The target was a MORN repeat protein from Leptospira. Its binding site lay mainly on β-strands rich in aromatic and aliphatic side chains, with adjoining loops and several charged residues, and was approached by a helical minibinder of 81 residues.

Target sequence: MDEKKSLKSSMRSKYFIVLFFCIFVFCKSNQKICEGENCRNGKHTVPFENGDIFEGDFLEDIKHGFGKYQHLNGDTFEGEYKYGYKDGPGSYRYANGDQFIGNYVKGKKQGLGKYIFADGFILEGTWFQNELSGKAKITNAKGSLVLEGYWHQNSFIGFKPKQESNDTIEISNPK

Starting binder sequence: MSEEELKKLEEFVEEVLIKVNAWFQEYAKQGYSEEEIEEKLFKKIEKIIKEHPQYKDATEKSFLYQFSAFLAILRGLLRQQ

The binder's first helix lay along target residues Ser155 to Phe159, while its third helix crossed the strands and ended near the target's Asp98 and Lys109. All structures and binding outcomes described here were computed, not measured. Each variant was made from, and compared with, the running best, initially the starting design.

The predicted affinity of the E14S/F70E variant sank far below the running best. Binder Glu14, in the first helix, had rested on target Gly158 and Phe159 and hydrogen-bonded to the latter's backbone. Phe70, in the third, had lain against target Leu147, Trp151 and Phe156. No reliable pose emerged; shortening one side chain and placing a charge on a hydrophobic patch could each have contributed.

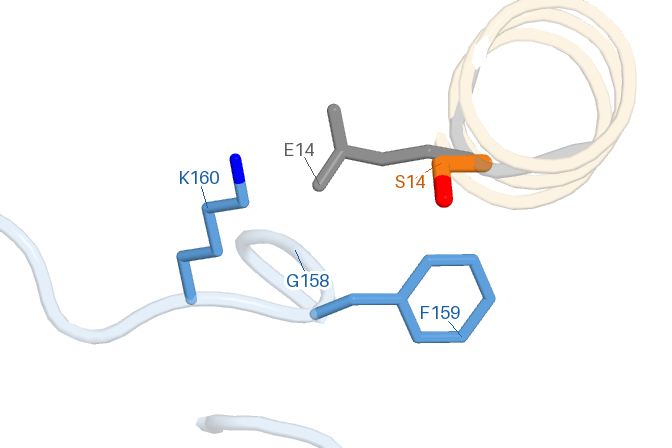
E14S laid onto the earlier pose beside Gly158, Phe159 and Lys160, with the old side chain gray, the new one orange and target residues blue. Only one of the repeated predictions is pictured each time, with dashes for its possible hydrogen bonds; the text follows the consensus of the predictions, so the two can differ.

The Y65H/F70Y variant was predicted to bind far less tightly than the running best. Binder Tyr65, in the third helix, had packed against target Phe121 and Val146 and hydrogen-bonded to Asn140. Histidine offered a smaller, more polar ring, while Tyr70 added a hydroxyl at a nonpolar contact. The complex could not be modelled with confidence, leaving the cause unresolved.

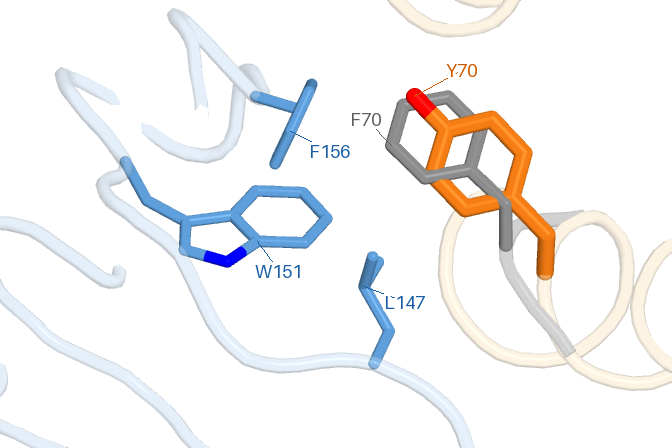
F70Y with target Leu147, Trp151 and Phe156.

For E14A/L17N, predicted affinity was greatly diminished. Binder Leu17, a turn along from Glu14, had nestled against target Leu147, Phe156 and Phe159. Asparagine is poorly suited to such oily neighbours, and alanine cannot reproduce glutamate's side-chain hydrogen bond. Either change might explain why no dependable pose was found.

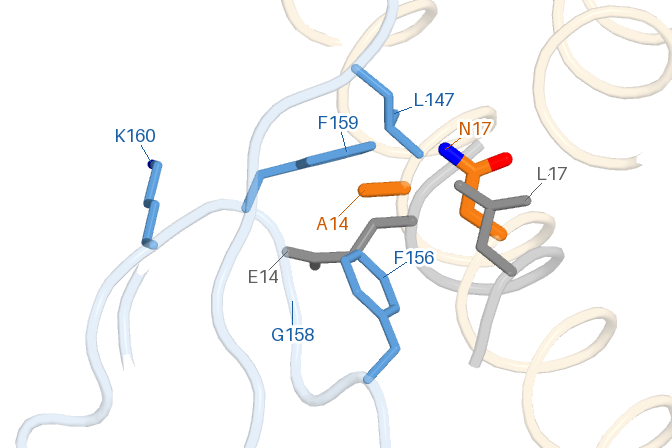
L17N and E14A laid onto the earlier pose, with target Leu147, Phe156, Gly158, Phe159 and Lys160.

With E14W and N21Q in place, the binder was modelled to bind much more loosely. Trp14 still touched target Gly158 and Phe159, but its hydrogen bond went to the backbone of Ile157 instead of Phe159. Gln21, further along the first helix, preserved asparagine's packing on target Ser155 and Phe156 and its bond to the Phe156 backbone. Binder Leu17 lost touch with Leu147. These modest changes did not readily explain so large a decline.

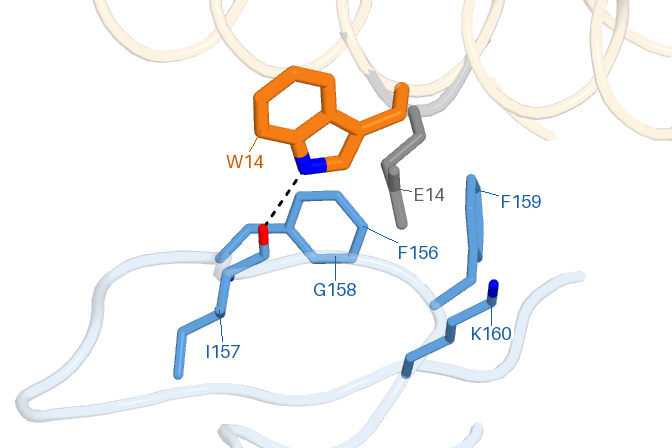
E14W with target residues Phe156 to Lys160.

The K8E/S68K variant was computed to bind more strongly than the running best. Neither position 8, in the first helix, nor position 68, in the third, touched the target consistently before or after, so their contacts did not explain the gain. An effect on helix stability or charge distribution was conceivable. Both substitutions were carried forward in the new running best.

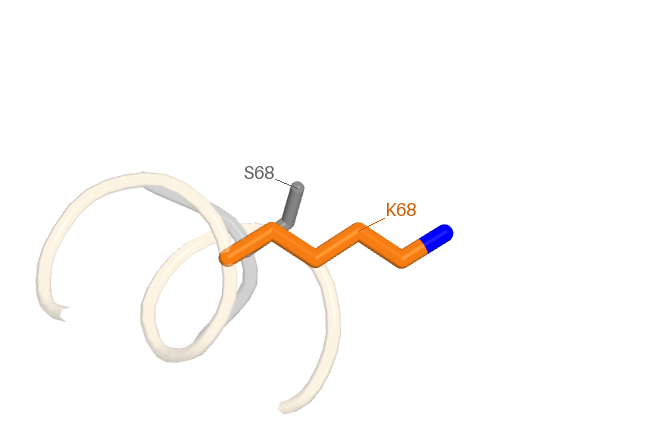
S68K, with no target residue near enough to be drawn.

The Y27R/A69G variant was predicted to bind less avidly than the running best. Position 27, in the first helix, had no regular target contact in either form. Ala69, in the third, had fitted against target Phe121, Ile138 and Val146, which glycine only grazed. Binder Leu17 and Tyr65 also lost packing, and Gln25 lost a hydrogen bond to target Ser155. Removing the methyl group may have both thinned the interface and loosened the helix.

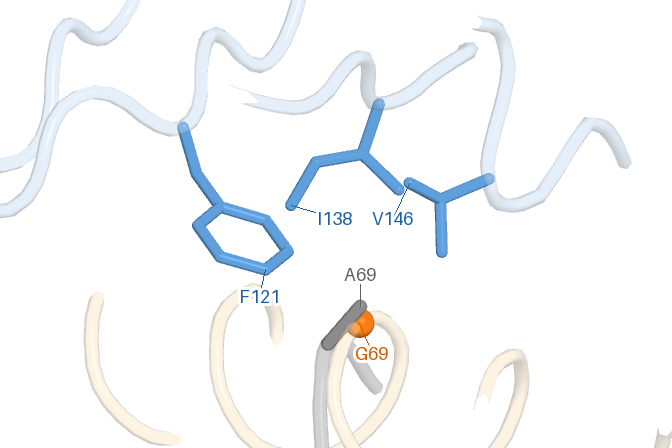
A69G with target Phe121, Ile138 and Val146.

The modelled affinity of R79I/Q81L fell well below the running best. Binder Arg79, at the end of the third helix, had formed a salt bridge with target Asp98; isoleucine instead leaned on Tyr94. The terminal residue only brushed target Asn154, whether glutamine or leucine. The lost charge pair was therefore the more plausible cause.

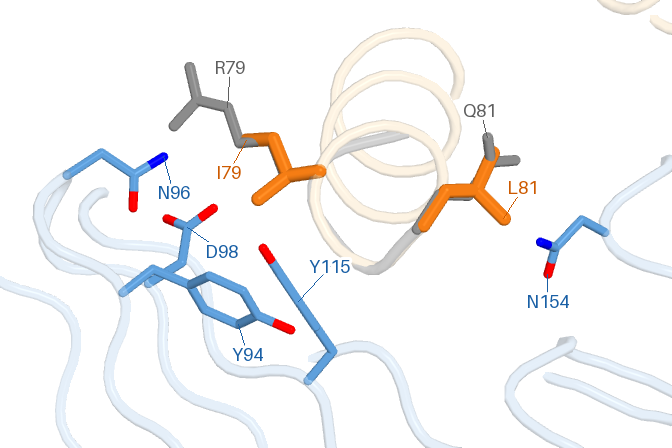
R79I and Q81L with target Tyr94, Asn96, Asp98, Tyr115 and Asn154.

The L77Y/R79Y variant was expected to bind much less tightly than the running best. Binder Leu77, in the third helix, had sat against target Leu132, Trp151 and Asn154, whereas tyrosine scarcely reached Asn154. Tyr79 traded the salt bridge for packing on target Tyr94, and the binder took up a different pose. Aromatic bulk apparently did not make up for the leucine's fit and the arginine's charge.

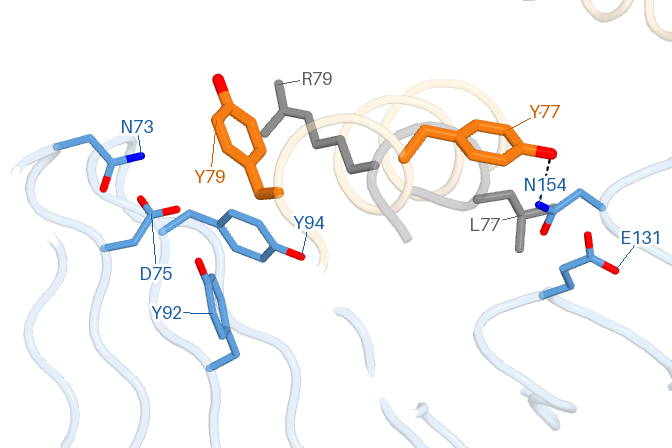
R79Y and L77Y, with the old binder laid onto the new pose, near target Asn73, Asp75, Tyr92, Tyr94, Glu131 and Asn154.

For L17K/Q80E, computed affinity was sharply reduced. Binder Gln80, just beyond the third helix, had hydrogen-bonded to target Lys109 and Trp127 and packed on Lys109 and Tyr115. In an altered pose, Glu80 formed a salt bridge with Lys109, packed on Tyr92 and Tyr94, and hydrogen-bonded to Tyr94 and Tyr104. Lys17, however, abandoned leucine's hydrophobic partners and merely skimmed target Ser155, a loss that may have outweighed those new contacts.

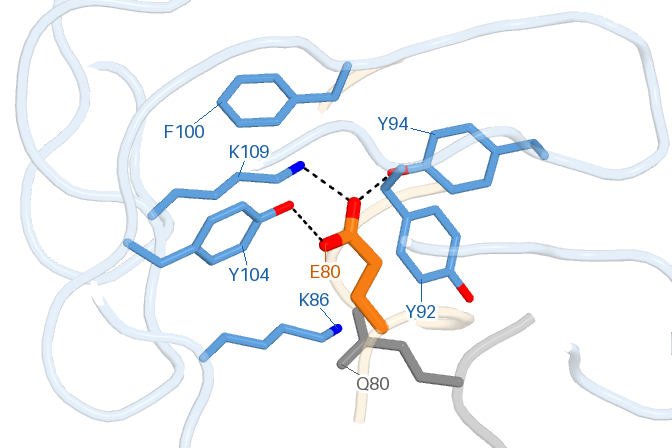
Q80E, with the old binder laid onto the new pose, among target Lys86, Tyr92, Tyr94, Phe100, Tyr104 and Lys109.

Once N21L and R79M were introduced, predicted binding became far weaker. Leu21 still lay on target Ser155 and Phe156 but could not hydrogen-bond to the backbone, and Met79 found no lasting partner. Binder Gln80 left Lys109 for Tyr94, and Gln25 released Ser155. The loss of polar anchors on both helices offered a reasonable explanation.

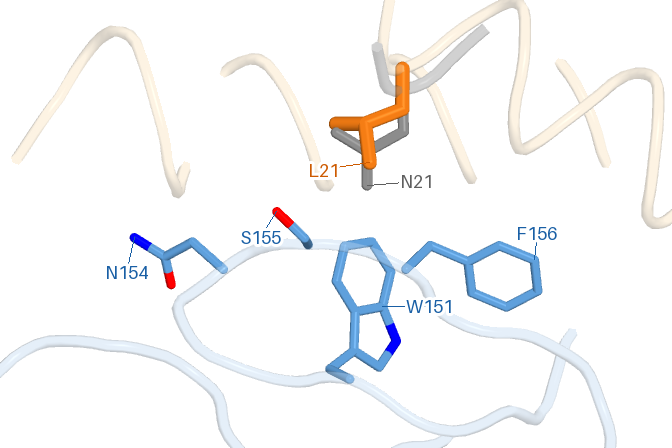
N21L with target Trp151, Asn154, Ser155 and Phe156.

The E10V/L74M variant was modelled to bind far less strongly than the running best. Val10, in the first helix, touched target Phe159 as glutamate had, and Met74, in the third, kept leucine's contact with Trp151. Only binder Gln25's bond to Ser155 disappeared, so the contacts left the size of the decline largely unexplained.

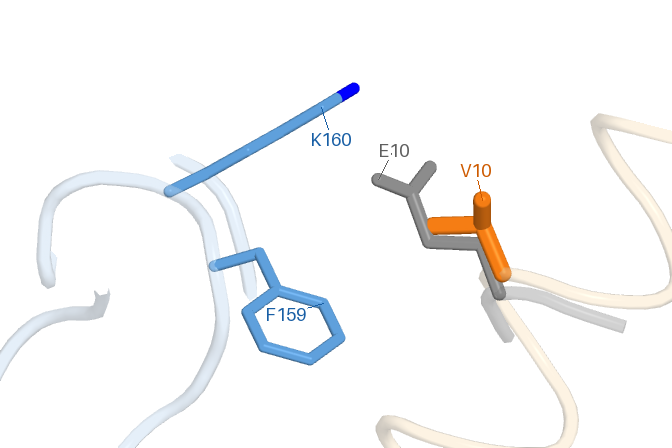
E10V with target Phe159 and Lys160.

The N21D/L77Q variant was expected to bind much less avidly than the running best. Asp21 kept the bond to the target's Phe156 backbone but no longer packed on Ser155. Gln77 bonded to the Asn154 backbone while giving up Leu132 and Trp151. Binder Arg79 gained contact with Tyr94, but Leu74 left Trp151, and Gln25 and Gln80 lost hydrogen bonds. Added polarity seemed a poor exchange for nonpolar packing in this pose.

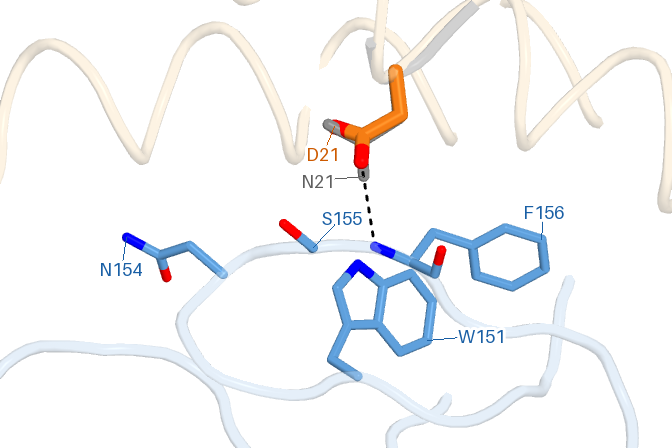
N21D with target Trp151, Asn154, Ser155 and Phe156.

The predicted affinity of E14L/L77F dropped far below the running best, and no trustworthy pose was obtained. Leucine could not supply Glu14's hydrogen bond to the target backbone, and phenylalanine may have been too bulky for the space Leu77 had occupied beside target Leu132 and Trp151.

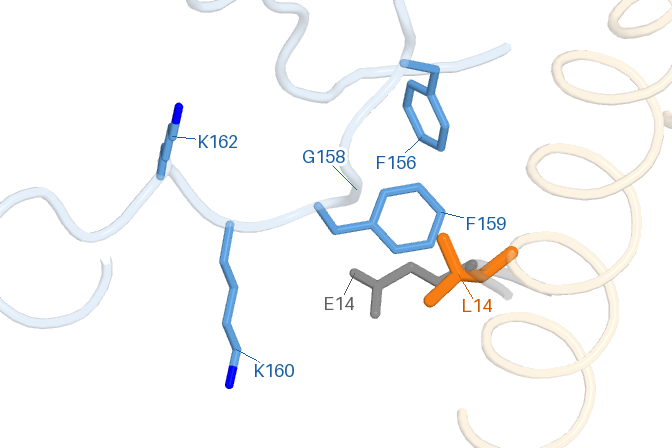
E14L with target Phe156, Gly158, Phe159, Lys160 and Lys162.

The Q66L/F70N variant was predicted to bind more tightly than the running best. Binder Gln66, in the third helix, had hydrogen-bonded to the target's Val146 backbone and touched Val146 and Leu147. Leu66 instead packed on Phe156, a former partner of Phe70, while Asn70 made no sustained contact. As the pose shifted, binder Tyr65 reached Leu147, and Lys68 packed on Phe117 and formed a salt bridge with Asp119. Leu17 left Leu147, and Ala69 left Phe121 and Ile138.

Phe70 was thus dispensable in this setting, although the variants carrying glutamate or tyrosine there had fared badly. Leu66 may have compensated for its removal, but neither substitution was tested alone. Both were carried forward in the new running best.

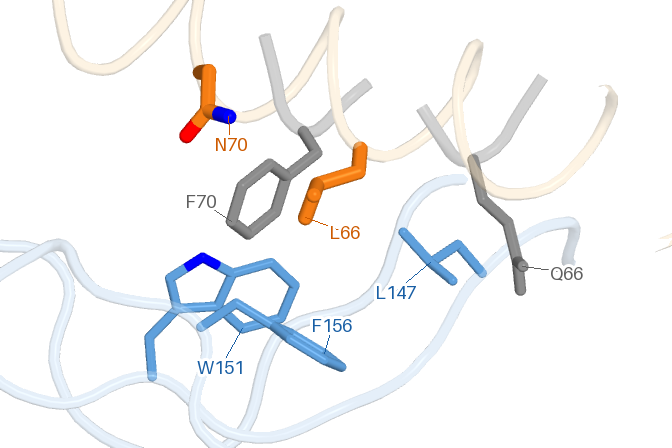
Q66L and F70N, with the old binder laid onto the new pose, beside target Leu147, Trp151 and Phe156.

For Q25K/I48V, predicted affinity was roughly unchanged. Binder Gln25, in the first helix, had hydrogen-bonded to target Ser155 and the Asn154 backbone; lysine kept only the Ser155 bond, which perhaps sufficed. Position 48, in the second helix, had no steady contact either way. The substitutions were not retained.

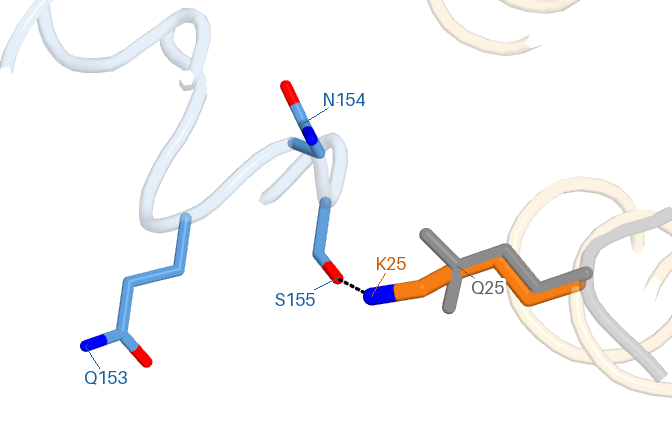
Q25K with target Gln153, Asn154 and Ser155.

With I18R and Y65I in place, the binder was computed to bind more loosely. Ile18, in the first helix, had packed on target Phe156 and Ile157; arginine kept the former and hydrogen-bonded to the latter's backbone. Ile65 held target Val146 and Leu147 but exchanged Phe121 for Ile138. Binder Asn21 gained a bond to the Asn154 backbone as Gln25 lost Ser155. The new contacts may not have repaid the lost aromatic and aliphatic packing.

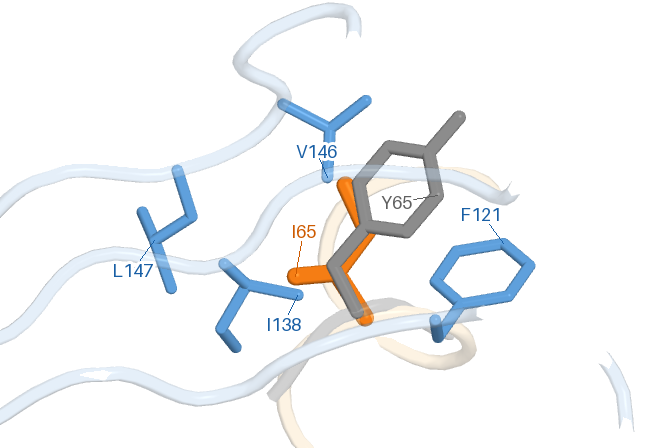
Y65I with target Phe121, Ile138, Val146 and Leu147.

The best design overall therefore carried K8E, Q66L, S68K and F70N. Its interface was modelled with confidence, and it was predicted to bind better than the starting design.

Final binder sequence: MSEEELKELEEFVEEVLIKVNAWFQEYAKQGYSEEEIEEKLFKKIEKIIKEHPQYKDATEKSFLYLFKANLAILRGLLRQQ

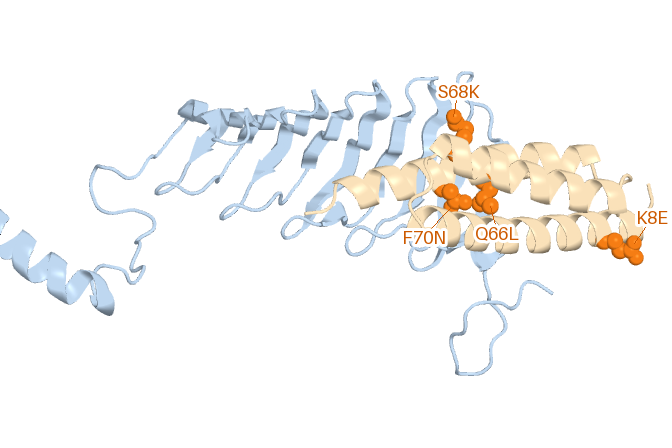
The final complex, with the target pale blue, the binder pale orange and side chains differing from the start shown as orange spheres.

Because substitutions came in pairs, the preferences at individual positions remained inferences. On the binder's first helix, the predictions favored nonpolar Val13, Leu17 and Ile18 against target Phe156, Ile157 and Phe159. These were flanked by polar side chains able to bond to the target backbone, Glu14 to Phe159 and Asn21 to Phe156, and by a hydrogen-bonding residue at position 25 for target Ser155.

On the third helix, they favored aromatic Tyr65 against target Phe121, Val146 and Leu147, and Leu66 on Phe156 in combination with Asn70. Ala72 and Ile73 added nonpolar packing on Phe117 and Leu132, respectively. Long basic side chains met the target's aspartates in the final pose: Lys68 paired with Asp119, Arg75 with Asp98, and Arg79 with Asp75.

The predictions disfavored variants that replaced binder Glu14, Asn21 or Leu77, put a polar or charged residue at position 17 or glycine at 69, or removed the charge at 79. Overall, they favored a binder that covered the target's hydrophobic strands with well-fitted side chains, hydrogen-bonded to its exposed backbone and offered positive charge to its aspartates.